# Side-chain edits in a nanobody against a DUF1844 protein

The target was a bacterial DUF1844 domain-containing protein.

Target sequence: MSKKGDGFTMEEEGKQKLSTREAMPKIDFSSFILSLYSSGLVQLGKVEEPSTGKKSVNLDLAQHSIDMIAMLEEKTCGNLTSDEENLLKTLLSELRLAYVEARA

Starting nanobody, numbered sequentially along the chain: EVQLVESGGGVVQPGGSLRLSCAASGFTLDGLSMSWVRQAPGKGPEWVSSIFVRIGYTLYADSVKGRFTISRDNSKNTLYLQMNSLRPEDTALYYCARDTFLIGKIYIDYSSQGTLVTVSS

The two are predicted to dock like this:
Amino acid sequence: MSKKGDGFTMEEEGKQKLSTREAMPKIDFSSFILSLYSSGLVQLGKVEEPSTGKKSVNLDLAQHSIDMIAMLEEKTCGNLTSDEENLLKTLLSELRLAYVEARA
Amino acid sequence: EVQLVESGGGVVQPGGSLRLSCAASGFTLDGLSMSWVRQAPGKGPEWVSSIFVRIGYTLYADSVKGRFTISRDNSKNTLYLQMNSLRPEDTALYYCARDTFLIGKIYIDYSSQGTLVTVSS
């Protein structure tokens, strides 16, 4: 049974002795940019910080997350599948909107 | 109180189907992501699928892609996993989780107790 916040403090040798609060999703471009999006939402106070369970706003870090996704858009131009391109545009738009809301 | 209550597990033959449900209470399915995770006997947890509720985007482990479908019904505050073409290696305890999706892993803050899915002849 999992509990909020205290985590299963995993000993270093095993990491995964019981049901874990962590699991390993696949790694691909979509999951990578979704991770950046998740970090941005945490930094904008839209999602609780996992380690503290609290919401807070850090506009400088949030801008950095937005800038990383925008840089990836530029560097990957012409190389994304339609699904990847649509996802990236959606995530960037959502973060930019959330940024404006957090400044207010 | 945040609670996640799953149902729909059971015993099924190879090639069969099951639909798991996960009813949420104490929060609405409008946060960041919800996931299904499974743990086979003697193995560590394996991520199965996630849905990013705000944008409706779904992700699947390669081992289940094309066979499993994650979905949600916000009016019933319920997450689903439709499992088709089941194989013996899908045998596991399945649980749903509310999580934060970070690079290389998910961080679970609440999870259900789990429902056993057994695929055998």
């Amino acid at each position: 049974m999992s509990k909020k916040g205290d985590g299963f403090t995993m000993e270093e040798e095993g990491k995964q002795k019981l049901s874990t609060r962590e699991a390993m999703p696949k790694i691909d471009f979509s999951s990578f940019i979704l991770s950046l999006y998740s970090s941005g939402l945490v930094q904008l106070g839209k999602v609780e910080e996992p380690s503290t369970g609290k919401k807070s706003v850090n506009l400088d870090l949030a801008q950095h997350s937005i800038d990383m996704i925008a840089m990836l858009e530029e560097k990957t131009c012409g190389n994304l599948t339609s699904d990847e391109e649509n996802l990236l545009k959606t995530l960037l738009s959502e973060l930019r909107l959330a940024y404006v809301e957090a400044r207010a | 109180e945040v609670q996640l209550v799953e149902s729909g597990g059971g015993v099924v033959q190879p090639g069969g189907s099951l639909r798991l449900s996960c009813a949420a209470s104490g929060f609405t399915l409008d946060g960041l992501s919800m996931s299904w995770v499974r743990q086979a006997p003697g193995k560590g947890p394996e991520w199965v699928s996630s849905i990013f509720v705000r944008i409706g985007y779904t992700l699947y482990a390669d081992s289940v892609k094309g066979r499993f479908t994650i979905s949600r019904d916000n009016s019933k505050n319920t997450l689903y996993l439709q499992m088709n073409s089941l194989r013996p290696e899908d045998t596991a305890l399945y649980y749903c989780a509310r999580d934060t999706f970070l690079i290389g892993k998910i961080y679970i803050d609440y999870s259900s107790q789990g429902t056993l899915v057994t695929v055998s002849s």

All structures and effects on binding were computed, not measured, and may be mistaken.

## 1. Ile55Asp/Ile108Thr

In the starting nanobody, the first parent, Ile55 rested against target Thr90 and Glu94, while Ile108 grazed target Thr20. The Ile55Asp/Ile108Thr variant ranked lower and was dropped.

No reliable pose emerged, so its contacts were unknown. Aspartate may have cost nonpolar contact and repelled target Glu94, but neither edit was tested alone.

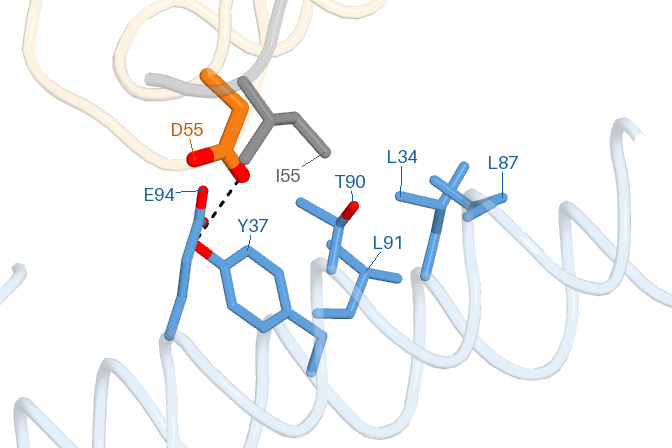
Ile55Asp, with the old side chain gray, the new one orange and target residues, including Thr90 and Glu94, blue. The close-ups each come from a single predicted structure, whose polar contacts are dashed; some don't hold up in repeat predictions, and the text doesn't count them.

## 2. Phe101Trp

Phe101Trp enlarged a ring in the binder's third hypervariable loop. Phe101 had touched target Pro25, Ser31 and Leu34, with a backbone hydrogen bond to target Ser38. Predicted affinity rose, and this variant became the parent.

Trp101 retained only the contacts with target Pro25 and Ser31, while binder Tyr107 reached target Arg21. The broader indole may have covered this patch better, although the contacts did not clearly explain the gain.

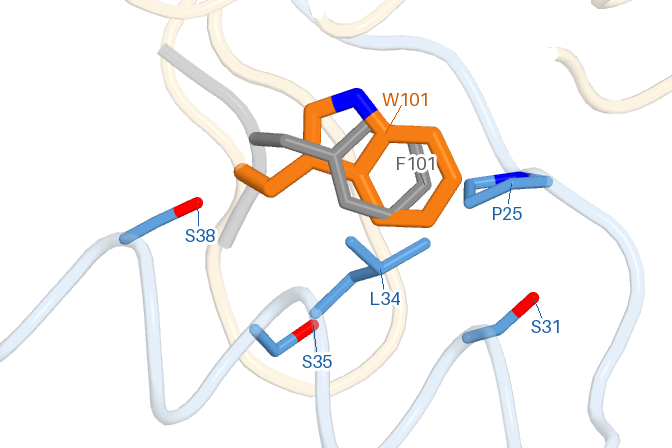
Phe101Trp beside target Pro25, Ser31, Leu34 and Ser38.

## 3. Trp101Ser/Tyr107Arg

Trp101Ser/Tyr107Arg replaced the tryptophan lying against target Pro25 and Ser31 and the tyrosine contacting target Arg21 and Pro50. The pair was expected to hurt, so the parent stayed.

Ser101 made no lasting contact, and Arg107 kept only target Pro50. The binder shifted, losing the backbone hydrogen bond from its Leu102 to target Ser35. Serine was probably too small to replace the ring, though arginine near target Arg21 may also have been unfavorable.

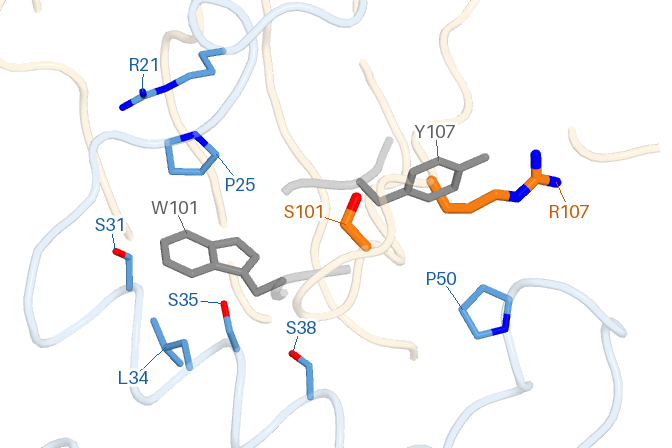
Trp101Ser/Tyr107Arg with target Arg21, Pro25, Ser31 and Pro50.

## 4. Leu102Asn/Tyr107Glu

Binder Leu102 hydrogen-bonded through its backbone to target Ser35, and Tyr107 lay against target Arg21 and Pro50. Leu102Asn/Tyr107Glu was expected to enhance affinity, and both edits were carried forward.

Asn102 preserved the bond, and binder Trp101 regained its backbone bond to target Ser38. However, Glu107 sat near the like-charged target Glu22, and binder Ile108 lost a backbone bond to target Arg21. Asparagine may suit a position that bonded through its main chain, but these mixed changes left the cause uncertain.

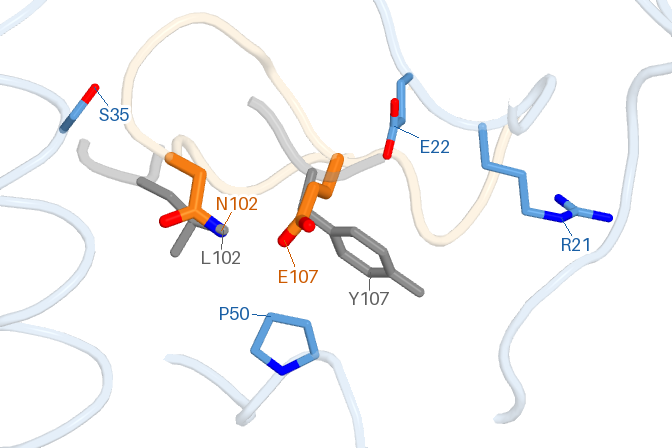
Leu102Asn/Tyr107Glu with target Arg21, Glu22, Ser35 and Pro50.

## 5. Ile55Gln/Ile106Leu/Asp109Ile

Binder Ile55 contacted target Thr90 and Glu94, and Asp109 lay near target Glu48. Binder Ile106 touched target Ala23 and Pro25, pairing backbones with the alanine. With Ile55Gln/Ile106Leu/Asp109Ile, predicted affinity fell, and the parent was retained.

In an altered pose, Gln55 met target Leu34 and Leu91, Leu106 kept only target Pro25, and Ile109 reached target Pro50. Isoleucine's β-branch favors an extended chain, so leucine may have supported the backbone pairing less well. Losing Ile55's helix contacts could also have mattered.

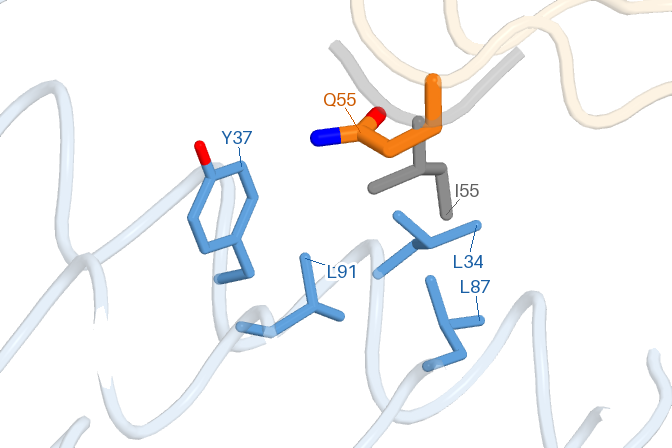
Ile55Gln near target Leu34 and Leu91, with the old binder superimposed on the new pose.

## 6. Gly31Asp/Glu107Tyr/Asp109Ile

Gly31Asp/Glu107Tyr/Asp109Ile changed a glycine that brushed target Val47 and removed acids near target Glu22 and Glu48. The variant ranked about level with the parent and was not adopted.

Asp31 grazed target Leu41, Tyr107 met target Glu22 and Pro50, and Ile109 formed a backbone hydrogen bond to target Arg21. As the pose moved, binder Trp101 lost its bond to target Ser38. Such losses may have offset the relief of charge repulsion.

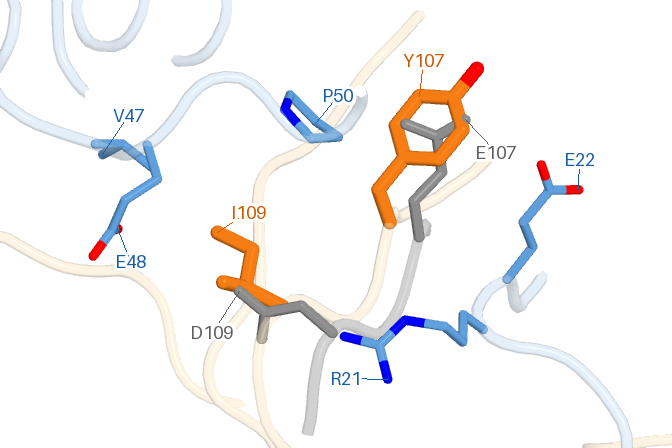
Glu107Tyr/Asp109Ile with target Arg21, Glu22, Glu48 and Pro50.

## 7. Lys105Thr/Asp109Ile

Binder Lys105 formed a salt bridge with target Glu22, whereas Asp109 faced a like charge in target Glu48. Lys105Thr/Asp109Ile was expected to reduce affinity and was set aside.

The pose shifted, leaving Thr105 only skimming target Met24, and Ile109 target Val47, Glu48 and Pro50. Loss of the salt bridge, with little new packing in return, was a plausible cause, though not an isolated one.

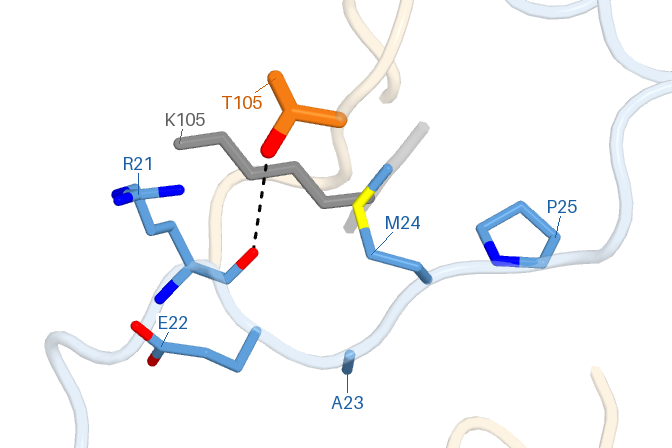
Lys105Thr beside target Glu22, Ala23 and Met24.

## 8. Phe52His/Ile55Leu

Phe52His/Ile55Leu altered residues facing the target's helices: Phe52 touched target Leu34 and Tyr37, and Ile55 touched target Thr90 and Glu94. Predicted affinity fell sharply, and neither edit was kept.

His52 held the same neighbors and added a hydrogen bond to target Ser38, while Leu55 moved to target Leu34, Tyr37 and Leu91. The repositioned binder lost the bond between its Tyr57 and target Asp83. The new hydrogen bond apparently could not compensate for a more polar ring, different branching at 55, or both.

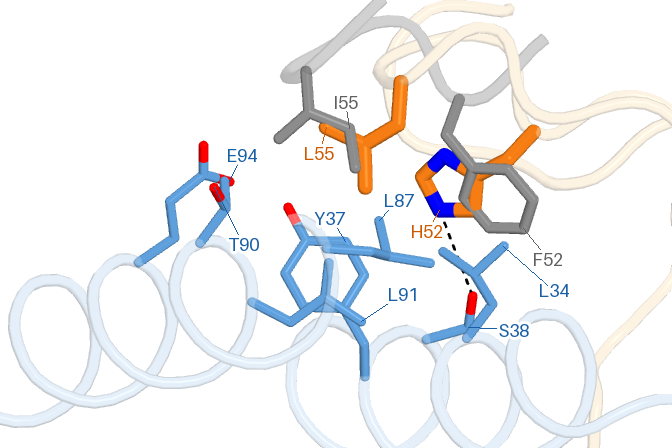
Phe52His/Ile55Leu among target Leu34, Tyr37, Ser38, Thr90 and Glu94.

## 9. Thr100Tyr

Binder Thr100 leaned on target Pro50. Thr100Tyr left predicted affinity essentially unchanged, so threonine stayed.

Tyr100 reached target Ser38, Val42 and Pro50 and hydrogen-bonded to target Ser39, but binder Trp101 lost its backbone bond to target Ser38. The larger side chain seemed to trade one interaction for others.

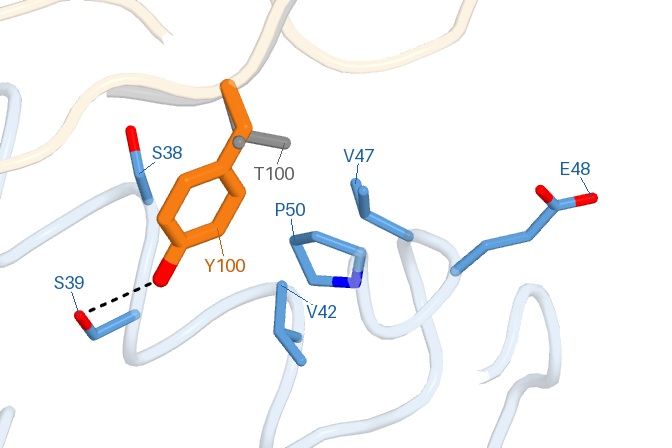
Thr100Tyr with target Ser38, Ser39, Val42 and Pro50.

## 10. Thr100Val

Thr100Val exchanged a hydroxyl for a methyl in the same residue beside target Pro50. It was expected neither to help nor to hurt appreciably and was not retained.

Val100 maintained the proline contact, while binder Trp101 again lost its bond to target Ser38. Valine's similar shape probably sufficed, suggesting that neither the hydroxyl nor that bond was essential.

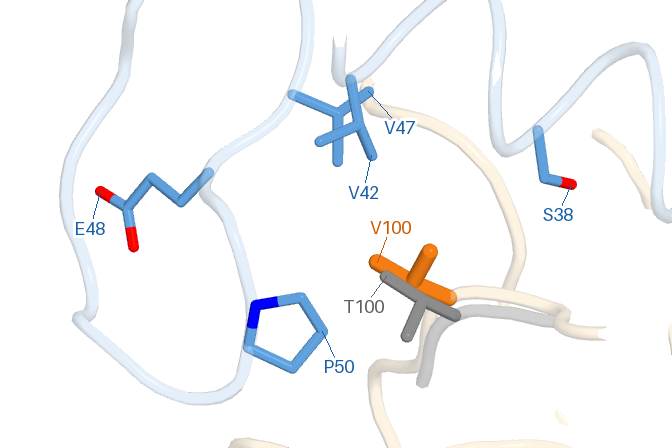
Thr100Val with target Ser38, Val42 and Pro50.

## 11. Arg54Asn/Tyr57Glu/Arg98Lys

Binder Arg54 hydrogen-bonded to the backbone of target Lys46, and Arg98 formed a salt bridge with target Glu48. Binder Tyr57 covered target Leu34 and Leu87 and bonded to target Asp83. Arg54Asn/Tyr57Glu/Arg98Lys ranked far lower and was discarded.

Lys98 preserved the salt bridge in a shifted pose, but Asn54 hardly reached the target. Glu57 remained against the leucines without the hydrogen bond. A carboxylate on nonpolar surface near target Asp83 was probably costly, although the other edits may have contributed.

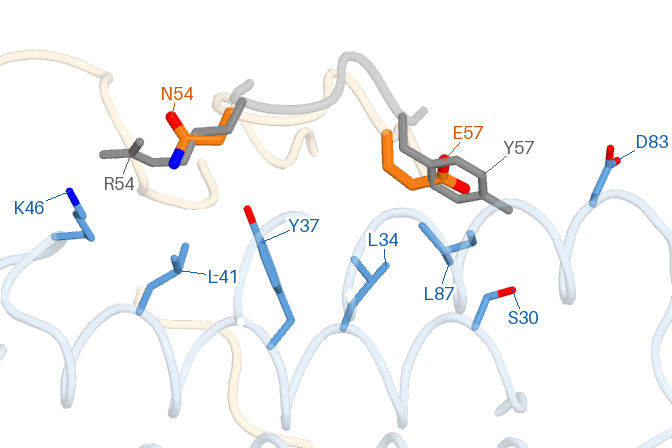
Arg54Asn/Tyr57Glu with target Leu34, Lys46, Asp83 and Leu87.

## 12. Thr100Ile/Glu107Tyr/Asp109Ile

Thr100Ile/Glu107Tyr/Asp109Ile replaced the threonine on target Pro50 and the acids near target Glu22 and Glu48. Together the edits were expected to hurt, and the parent stood.

Ile100 touched target Val42 and Pro50, Tyr107 met target Glu22, and Ile109 made a backbone bond to target Arg21. Binder Trp101 and Asn102, however, lost their backbone bonds to target Ser38 and Ser35. The combined bulk may have displaced the loop from that helix.

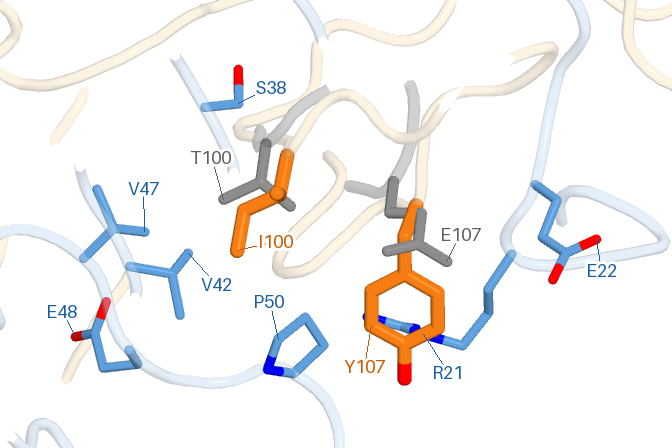
Thr100Ile/Glu107Tyr with target Glu22, Ser38, Val42 and Pro50.

## 13. Gly31Asp/Leu32Gly/Asp109Ile

Binder Gly31 brushed target Val47, Leu32 contacted target Tyr37, Ser38 and Val47, and Asp109 lay near target Glu48. With Gly31Asp/Leu32Gly/Asp109Ile, predicted affinity rose greatly, and the variant became the parent.

Asp31 rested on target Leu41, while Gly32 made only glancing contact. Ile109 lay against target Glu48 and Pro50, with a backbone bond to target Arg21. In the binder's framework, Pro45 gained contact with target Thr20, and Tyr95 with target Lys17 and Leu18.

Removing the leucine may have let the binder settle into this new pose. The other two edits had brought no gain in variant 6, but Glu107Tyr accompanied them there, so the effect of Leu32Gly was not isolated.

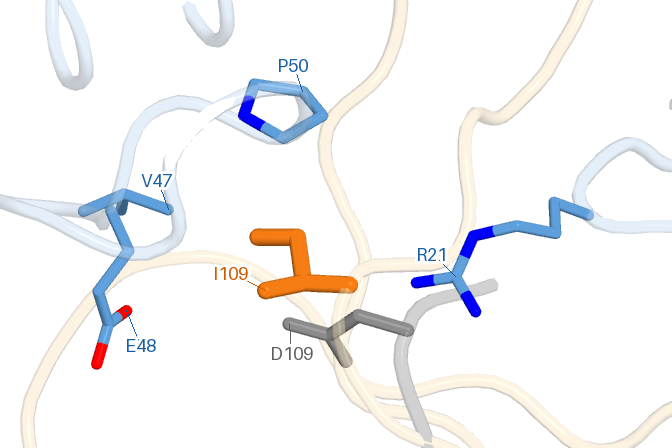
Asp109Ile with target Arg21, Val47, Glu48 and Pro50.

## 14. Ile109Trp

Ile109Trp enlarged the residue that touched target Glu48 and Pro50 and bonded to target Arg21. This edit was expected to reduce affinity severely, so isoleucine remained.

Trp109 lost those interactions and met target Gln16 and Lys17 instead. Binder Pro45 also separated from target Thr20 as the pose changed. The indole was probably too large for the space that isoleucine had filled.

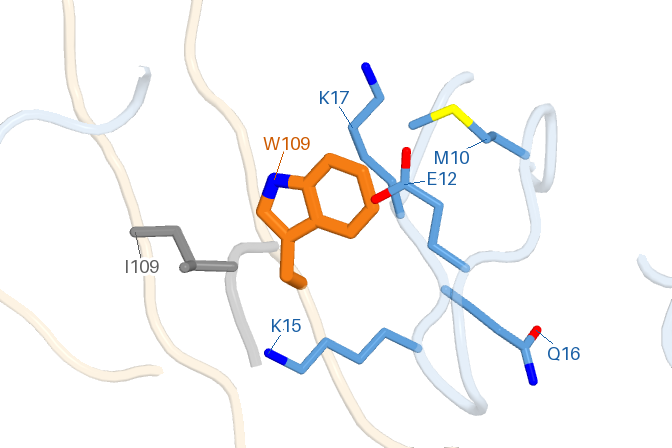
Ile109Trp near target Gln16 and Lys17, with the old binder superimposed on the new pose.

## 15. Gly104Leu/Lys105Ser/Ile106Met

Binder Gly104 skimmed target Met24, Pro25 and Ile27, and Lys105 formed the salt bridge with target Glu22. Binder Ile106 touched target Ala23 and Pro25 and supplied the backbone pairing. Gly104Leu/Lys105Ser/Ile106Met ranked about the same as the parent, which was kept.

Leu104 and Ser105 scarcely reached target Met24, and Met106 only grazed target Leu18. In the shifted pose, binder Asp31, Trp101 and Tyr110 gained contacts with target Lys46, Leu34 and Glu48, respectively. These may have compensated, and neither the salt bridge nor the pairing appeared indispensable.

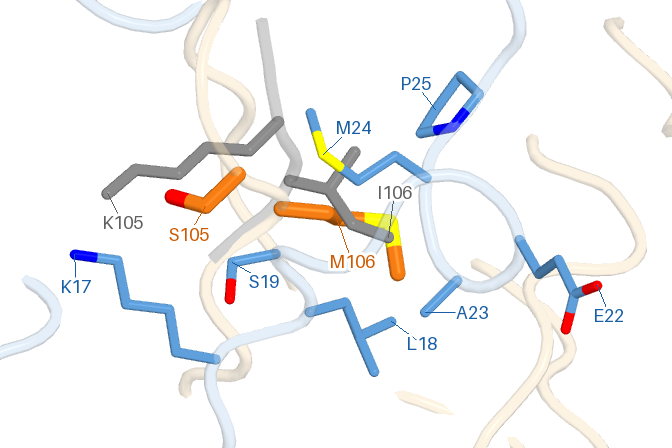
Lys105Ser/Ile106Met with target Leu18, Glu22, Ala23, Met24 and Pro25.

## 16. Tyr110Leu

Binder Tyr110 made marginal contact with target Arg21, Glu48 and Gly53. Predicted affinity held roughly steady with Tyr110Leu, and the edit was not carried forward.

Leu110 had no persistent target contact, while binder Asp31 reached target Lys46. Position 110 was probably too peripheral to matter much.

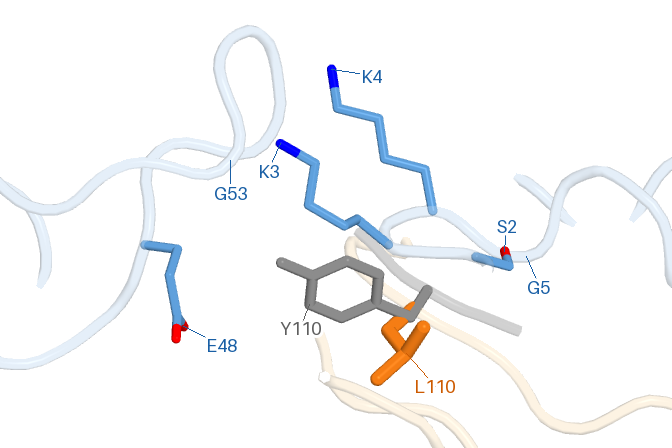
Tyr110Leu with target Lys4, Glu48 and Gly53.

## What the predictions favor

Variant 13 was the best overall and ranked far higher than the start, with a confidently predicted interface. It carried Gly31Asp/Leu32Gly/Phe101Trp/Leu102Asn/Tyr107Glu/Asp109Ile.

Final sequence: EVQLVESGGGVVQPGGSLRLSCAASGFTLDDGSMSWVRQAPGKGPEWVSSIFVRIGYTLYADSVKGRFTISRDNSKNTLYLQMNSLRPEDTALYYCARDTWNIGKIEIIYSSQGTLVTVSS

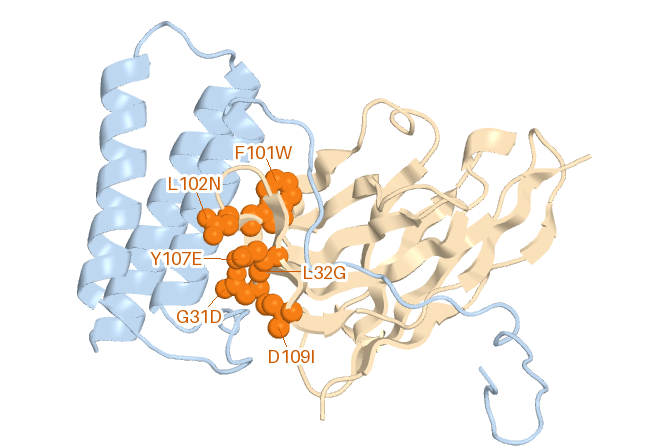
The final complex, with the target pale blue, the binder pale orange and side chains that differ from the start as orange spheres.

The predictions favor tryptophan at binder position 101, against target Pro25 and Ser31, with the backbones of 101 and 102 bonding to target Ser38 and Ser35. They also favor keeping binder Phe52, Ile55 and Tyr57 as aromatic or branched nonpolar groups on the helices around target Leu34, Leu87 and Thr90, although these were only edited in combinations. Isoleucine at binder position 109 is favored when joined by Gly32 and Asp31, and Asn102 together with Glu107.

Binder positions 100 and 110 appear tolerant, and the loop contacts of 105 and 106 can apparently be traded for others. The predictions argue most directly against tryptophan at 109, and also against combinations that remove the ring at 101 or put more polar or acidic side chains at 52, 55 or 57.